Student: Which surface of the target does this minibinder cover?

Tutor: A stretch of Lactobacillus glycinamide ribonucleotide synthetase made up of a helix near the N-terminus, the loop after it, neighbouring strands and residues near the C-terminus. Structures and outcomes here all come from computer predictions, with nothing measured in a lab.

Student: Here is the target: MPRVKNDFAELIDAAVNHEKLPEIEENDQSVLGVVVCSKGYPTHPAPNVKIGKLPEGTNTYIDYANVKGDLDNLTGDGGRLFMVISEADNLVQAQDNVYSYLSKLDLPDCFYRHDIGNRALRD

And the starting binder, our first incumbent: SPREEYRARLEALVDAALEVVEEAEPRGVVELSEVRRRLEEVGGTEDERALAIRIMMMYADPNIYVAFQ

Predicted structure:
């Protein structure tokens, strides 16, 4: 079964085998990422979490980690499953983009933090 | 082997990036310019350093990641 890039070891292996991940642009924009995890992470991460097909995002991108299957039918292997990333003109926009995308997902066996970026905005 | 050496180099870059993240944790924001500067001190190619930043973002503590310029 084909696998998407789904964990730290596979990301390293991809680099060793000359595959490249999309580069994060290093300009004046803000970058925010929120990791989606399987329930029970880190102590007892649930295996075989159904994900399915992740919808296309507007101004967001997905980095895959501990997932398997093809992009039309993803299954989580437990732990850090994927990350939703936005690059925007400022942190508020990046945060809004990522959380708007996450709000479209119905993944009851996953969780993510809802407060990423809030500390930076208060300080 | 050459593959093992490359893997070790990439892991060293990711570890250095994660140190910057840990130093930034009280502020809740990581400046990518500081990460880039620290990785340049480690070495590697521009592509290797860019990849290390992506891996850093994925595998740092998920309760904090904000990265920007």
């Amino acid at each position: 079964m084909p696998r998407v890039k789904n964990d730290f070891a596979e990301l390293i292996d991809a680099a060793v085998n000359h595959e490249k991940l999309p580069e994060i642009e290093e300009n004046d924009q803000s970058v925010l990422g929120v990791v989606v995890c399987s329930k029970g992470y880190p102590t007892h991460p649930a295996p075989n979490v159904k994900i399915g097909k992740l919808p296309e995002g507007t101004n967001t991108y997905i980095d895959y980690a501990n997932v398997k299957g093809d992009l039309d039918n993803l299954t989580g292997d437990g732990g850090r499953l994927f990350m939703v990333i936005s690059e925007a003109d400022n942190l508020v926009q990046a945060q809004d983009n990522v959380y708007s995308y996450l709000s479209k997902l119905d993944l009851p066996d996953c969780f993510y933090r809802h407060d990423i970026g809030n500390r930076a905005l208060r300080d | 082997s050459p593959r093992e050496e490359y893997r070790a180099r990439l892991e060293a870059l990711v570890d250095a990036a994660l140190e910057v993240v840990e130093e930034a944790e009280p502020r809740g924001v990581v400046e990518l310019s500081e990460v880039r500067r620290r990785l340049e001190e480690v070495g590697g190619t521009e592509d290797e350093r860019a990849l290390a930043i992506r891996i850093m973002m994925m595998y740092a503590d998920p309760n904090i990641y904000v990265a920007f310029q």

Round one makes two changes to the binder, E11M and A67E. E11 lies against target F8, and A67 pairs its backbone with target V31. What happens?

Tutor: The variant ranks lower. It has no reliable placement on the target, so the contacts cannot tell us which change is responsible.

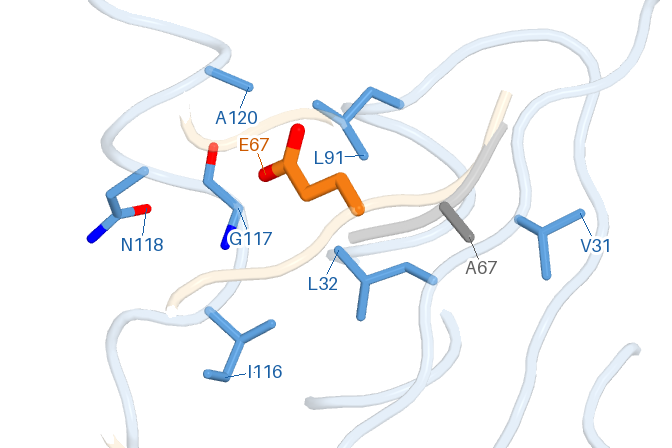
A67E overlaid on the earlier pose near target V31, L32 and L91, with the old side chain gray, the new one orange and target residues blue. The close-ups each come from a single predicted structure, whose polar contacts are dashed; a bond that most other predictions lack is treated as absent in the text.

Student: Round two tries E25K and R54F. Binder E25 forms a salt bridge with target R119. R54, in helix 3, bridges to target D63 and contacts L21, P22 and I24.

Tutor: This is predicted to be deleterious, and the pose becomes uncertain. Both salt bridges lose a partner, and lysine would face a positive arginine, so either change could be costly.

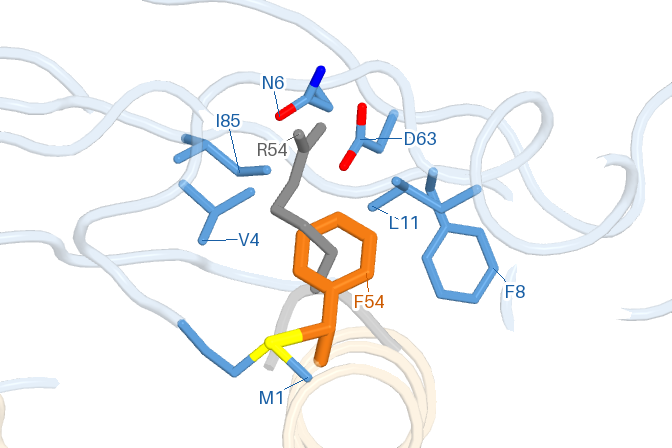
R54F with target F8, L11, D63 and I85.

Student: What about M58A alone? That helix 3 methionine nestles among target D63, A65, F82 and M83.

Tutor: It is predicted to bind more weakly, with no dependable binding mode. Alanine probably leaves a largely hydrophobic pocket unfilled.

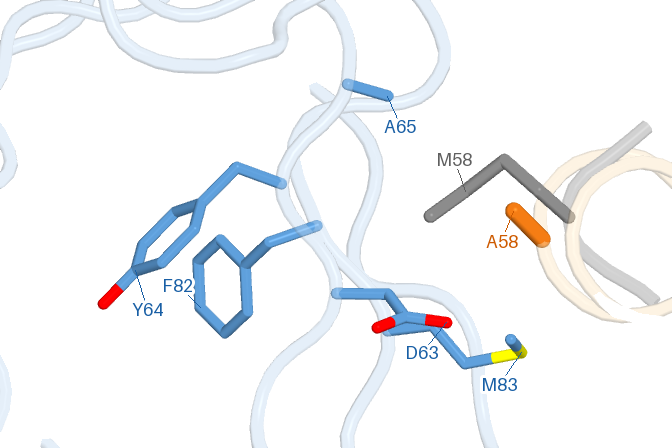
M58A overlaid on the earlier pose beside target D63, A65, F82 and M83.

Student: Round four puts M58Q in that pocket, together with R7F. Binder R7 touches target I12 and forms a salt bridge with D13.

Tutor: The pair ranks worse, again without a trustworthy pose. Glutamine is about as long as methionine but polar, and phenylalanine cannot make the salt bridge. Either may matter.

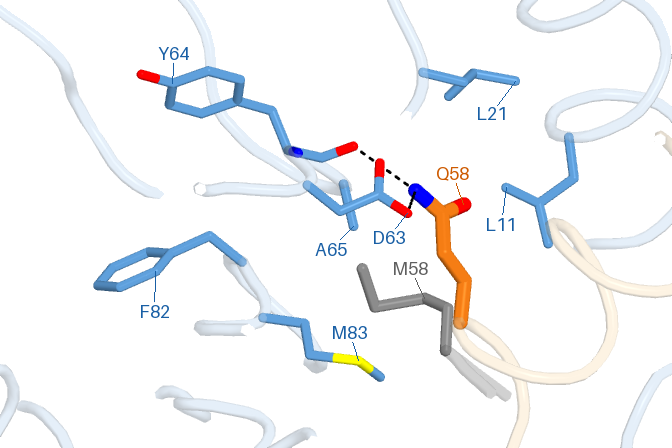
M58Q among target L11, D63, F82 and M83.

Student: And Y59A? This helix 3 tyrosine contacts target D7, F8, L11 and R80, with a backbone hydrogen bond to R80.

Tutor: The design is predicted to bind more tightly and becomes the incumbent. Alanine only grazes the target, but binder D15 and L18 now reach target F8. The bulky ring may have been keeping helix 1 from settling there.

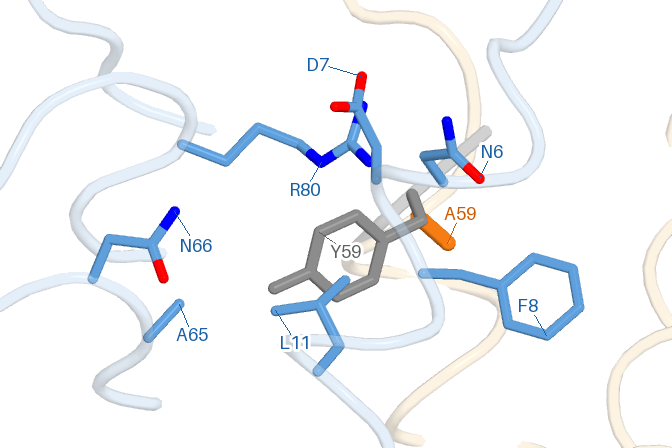
Y59A near target D7, F8, L11 and R80.

Student: Round six is V29I, in the binder's first strand, where valine rests on target A120.

Tutor: That is predicted to be neutral, so valine stays. Isoleucine meets the same A120, and its extra carbon seems to add little.

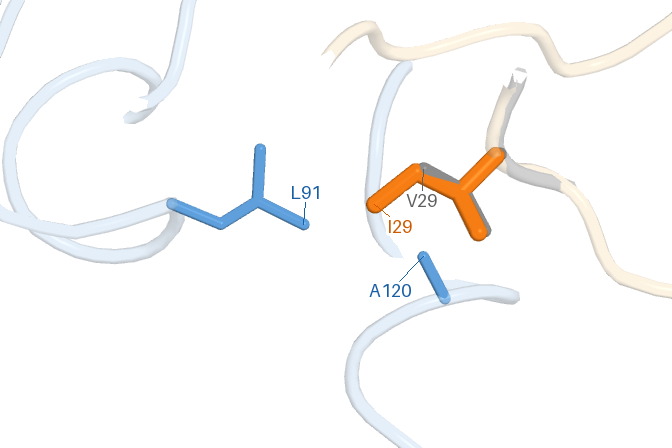
V29I with target L91 and A120.

Student: Next come Y65G and F68Y. In the incumbent, the binder's loop residue Y65 lies on target I116 and G117 and makes a backbone hydrogen bond to R119. F68 touches target V31 and pairs with its backbone.

Tutor: This ranks far higher, and both changes carry forward. Y68 keeps the V31 contacts, while G65 hardly reaches the target. Binder D61 gains hydrogen bonds to target V35 and R80. Perhaps a smaller, more flexible residue lets the loop sit closer, though the two changes cannot be separated.

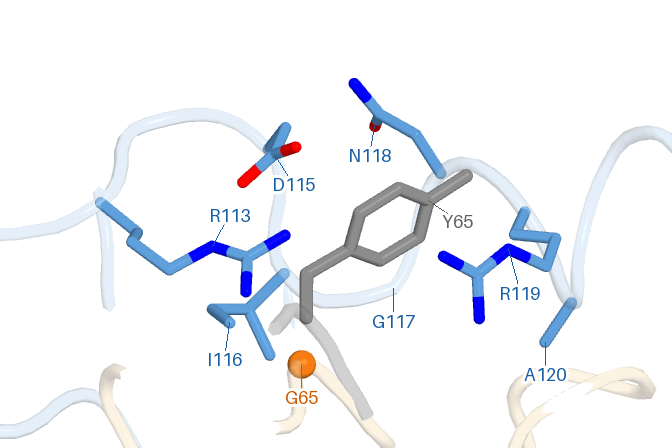
Y65G beside target R113, I116, G117 and R119.

Student: Round eight combines V14I and M58Y. Binder V14 touches target F8 and I12. M58 now contacts target L11, V35 and R80 as well as its earlier neighbours.

Tutor: Predicted binding is much weaker. I14 loses F8. Y58 gains a hydrogen bond to the backbone of target D63 but loses L11 and F82, and binder A59 and D61 let go of R80. A rigid ring may fit badly, although V14I could share the blame.

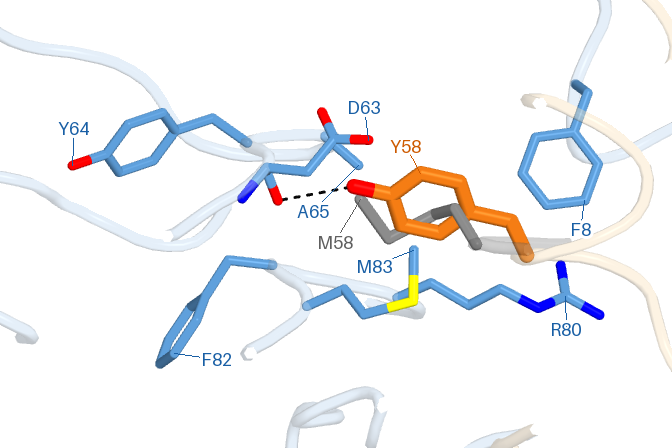
M58Y with target D63, A65, R80, F82 and M83.

Student: How does M58W fare by itself, replacing the same methionine?

Tutor: It ranks far lower. Tryptophan keeps every neighbour, adds target Y64 and hydrogen-bonds to D63, so the contacts alone don't explain the drop. Taken with the other variants, this suggests the pocket prefers a flexible, nonpolar chain of moderate size.

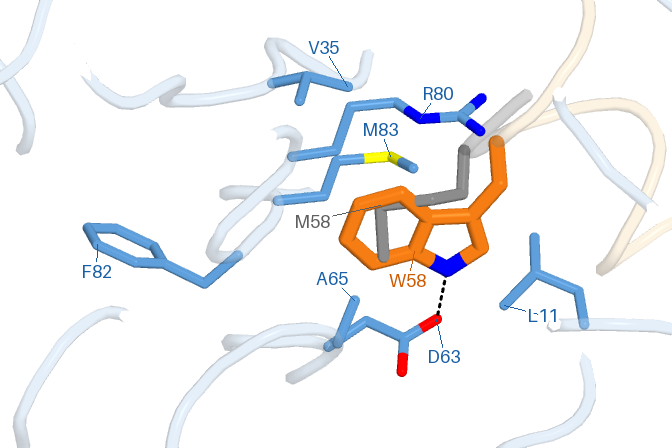
M58W among target L11, V35, D63, F82 and M83.

Student: Round ten pairs P26K with V29I. Binder P26, ending helix 1, only brushes target R119, and V29 still rests on A120.

Tutor: Together they are predicted to be strongly deleterious. Both positions keep much the same contacts, but binder R36 loses its hydrogen bond to target I24, and D47 loses contact with K20. V29I was neutral in an earlier incumbent, so suspicion falls on P26K, which removes a rigid proline and brings positive charge near R119.

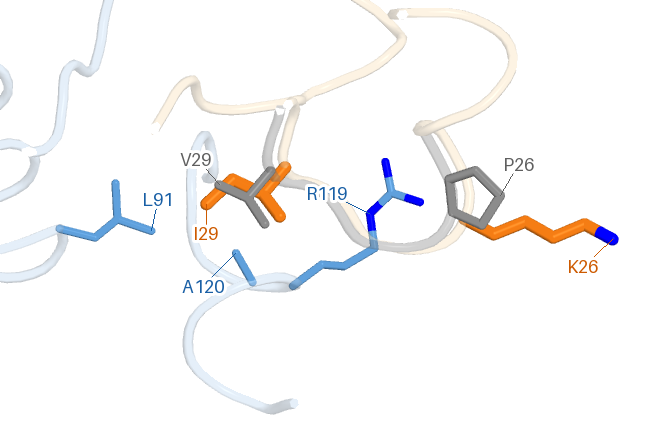
P26K and V29I with target L91, R119 and A120.

Student: What of D15E with E31P? Binder D15 touches target F8, while E31, in strand 1, has no lasting contact with the target.

Tutor: The incumbent stays, because this ranks worse. E15 still touches F8 and P31 stays clear, so the contacts offer no explanation. Proline might distort the binder's own strand.

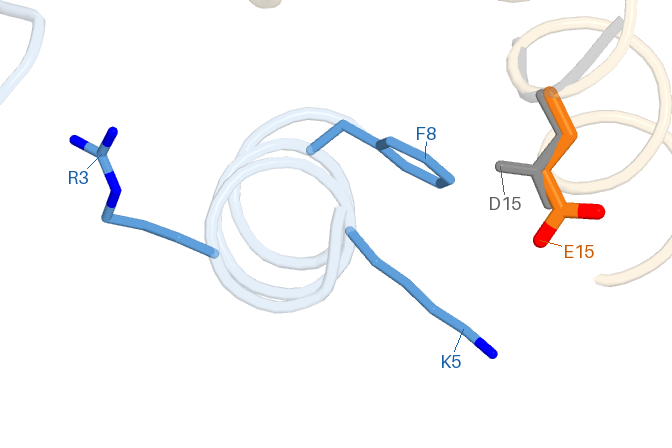
D15E near target R3, K5 and F8.

Student: Round twelve is E11L with G28K. Binder E11 now rests on target I12, and the loop residue G28 just skims R119 and A120.

Tutor: The variant is predicted to bind far more weakly. L11 reaches both F8 and I12 on the target, but K28 presses against the similarly charged R119, and binder D61 loses target V35. Repulsion or the loss of glycine's flexibility is plausible, though neither change is isolated.

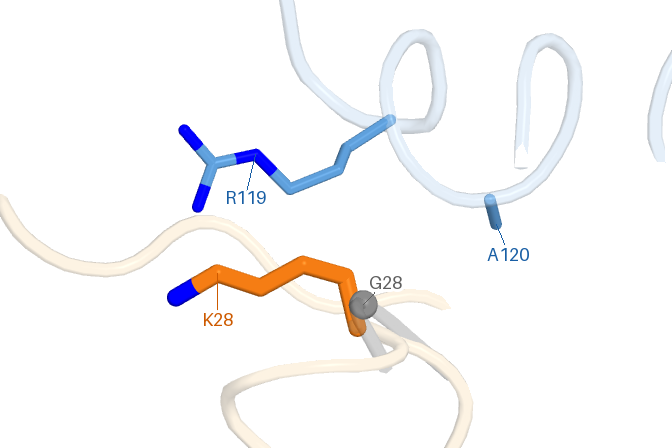
G28K beside target R119 and A120.

Student: And P62L? This proline, in the binder loop after helix 3, contacts target C37, Y41 and R113, with a backbone hydrogen bond to R113.

Tutor: It ranks lower. Leucine keeps those contacts, but neighbouring D61 loses its hydrogen bond to target R80. Proline probably helps by holding the loop's shape.

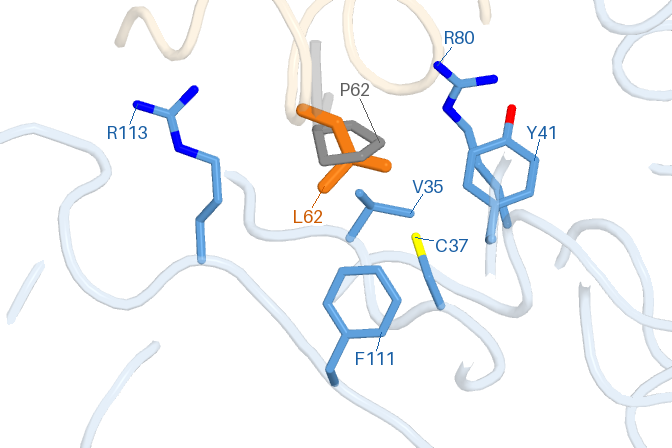
P62L with target V35, C37, Y41, R80 and R113.

Student: Round fourteen brings R36Y and A59P. Binder R36, in helix 2, touches target E26 and hydrogen-bonds to the backbone of I24. The backbone of A59 bonds to target R80.

Tutor: The pair ranks far worse, and no convincing pose emerges. Tyrosine removes a positive charge beside an acidic loop, and proline may disrupt the end of helix 3. Either could account for it.

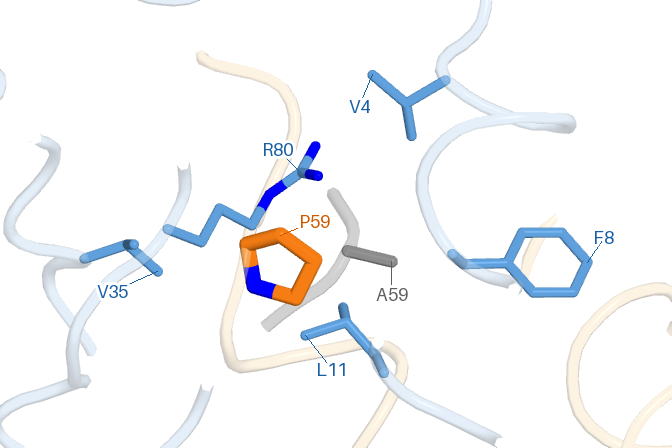
A59P overlaid on the earlier pose near target F8, L11, V35 and R80.

Student: How about D61G with G65D? Binder D61 touches target V35 and hydrogen-bonds to V35 and R80. G65 sits only loosely near target R113, I116 and R119.

Tutor: These are predicted to be beneficial, giving a new incumbent. G61 makes little contact, but binder P62 shifts from target R113 onto V35 and R80, and N63 takes over the bond to R113. D65 lies against target I116 and hydrogen-bonds to the backbone of G117 and R119, despite the negative D115 nearby. Glycine may free the loop while aspartate anchors it, but the credit belongs to the pair.

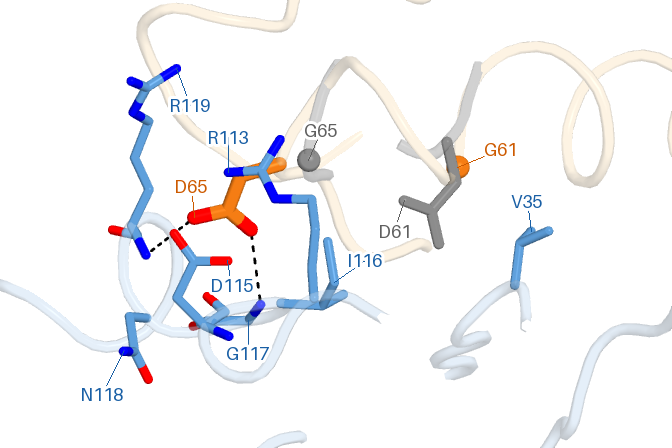
D61G and G65D with target V35, R113, D115, I116, G117 and R119.

Student: Round sixteen takes D15E alone, where the binder's aspartate still touches target F8.

Tutor: The ranking is essentially unchanged, so aspartate stays. Glutamate makes the same contact. That points to E31P as the likelier problem in round eleven, although the incumbent was different then.

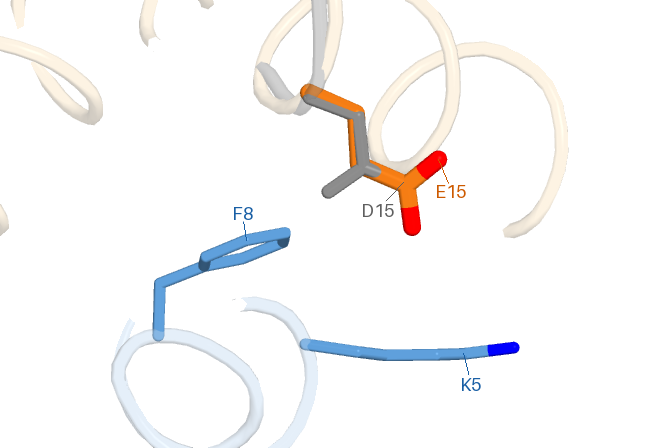
D15E next to target K5 and F8.

Student: Which design is best overall?

Tutor: The one from round fifteen, carrying Y59A, D61G, Y65D and F68Y. It ranks far above the start, and its interface is predicted with confidence.

Its sequence is: SPREEYRARLEALVDAALEVVEEAEPRGVVELSEVRRRLEEVGGTEDERALAIRIMMMAAGPNIDVAYQ

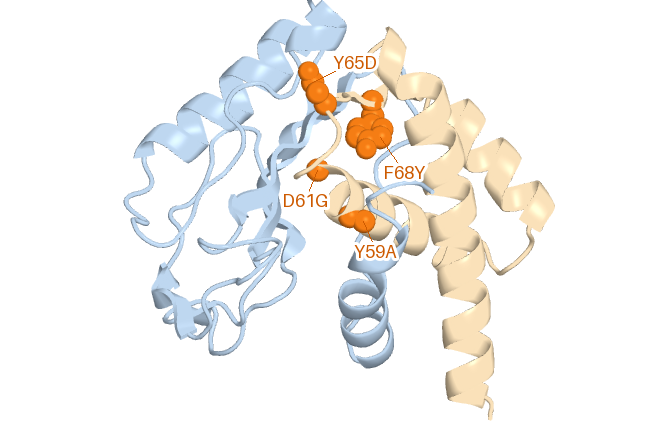
The whole final complex, with the target pale blue, the binder pale orange and side chains that differ from the start as orange spheres.

Student: So what does this target want from a binder?

Tutor: The predictions favor methionine at binder position 58, in the pocket lined by target L11, V35, F82 and M83. Alanine and tryptophan each rank lower there, as do pairs containing glutamine or tyrosine. Around it, binder V14, L18, L51 and I55 cover the hydrophobic side of the target's N-terminal region, and a small alanine at 59 appears to give them room.

The modelled interface also keeps salt bridges from binder R7, E25, R36, D47 and R54 to target D13, R119, E26, K20 and D63, respectively, though none is changed on its own. In the loop, the predictions favor proline at 62, with glycine at 61 and aspartate at 65 as a pair, leading into a strand where Y68 pairs with target V31.

They argue against aromatic bulk at 58 and 59. Less firmly, because these changes come only in pairs, they disfavor lysine near target R119 and new prolines in the binder's helices or strands.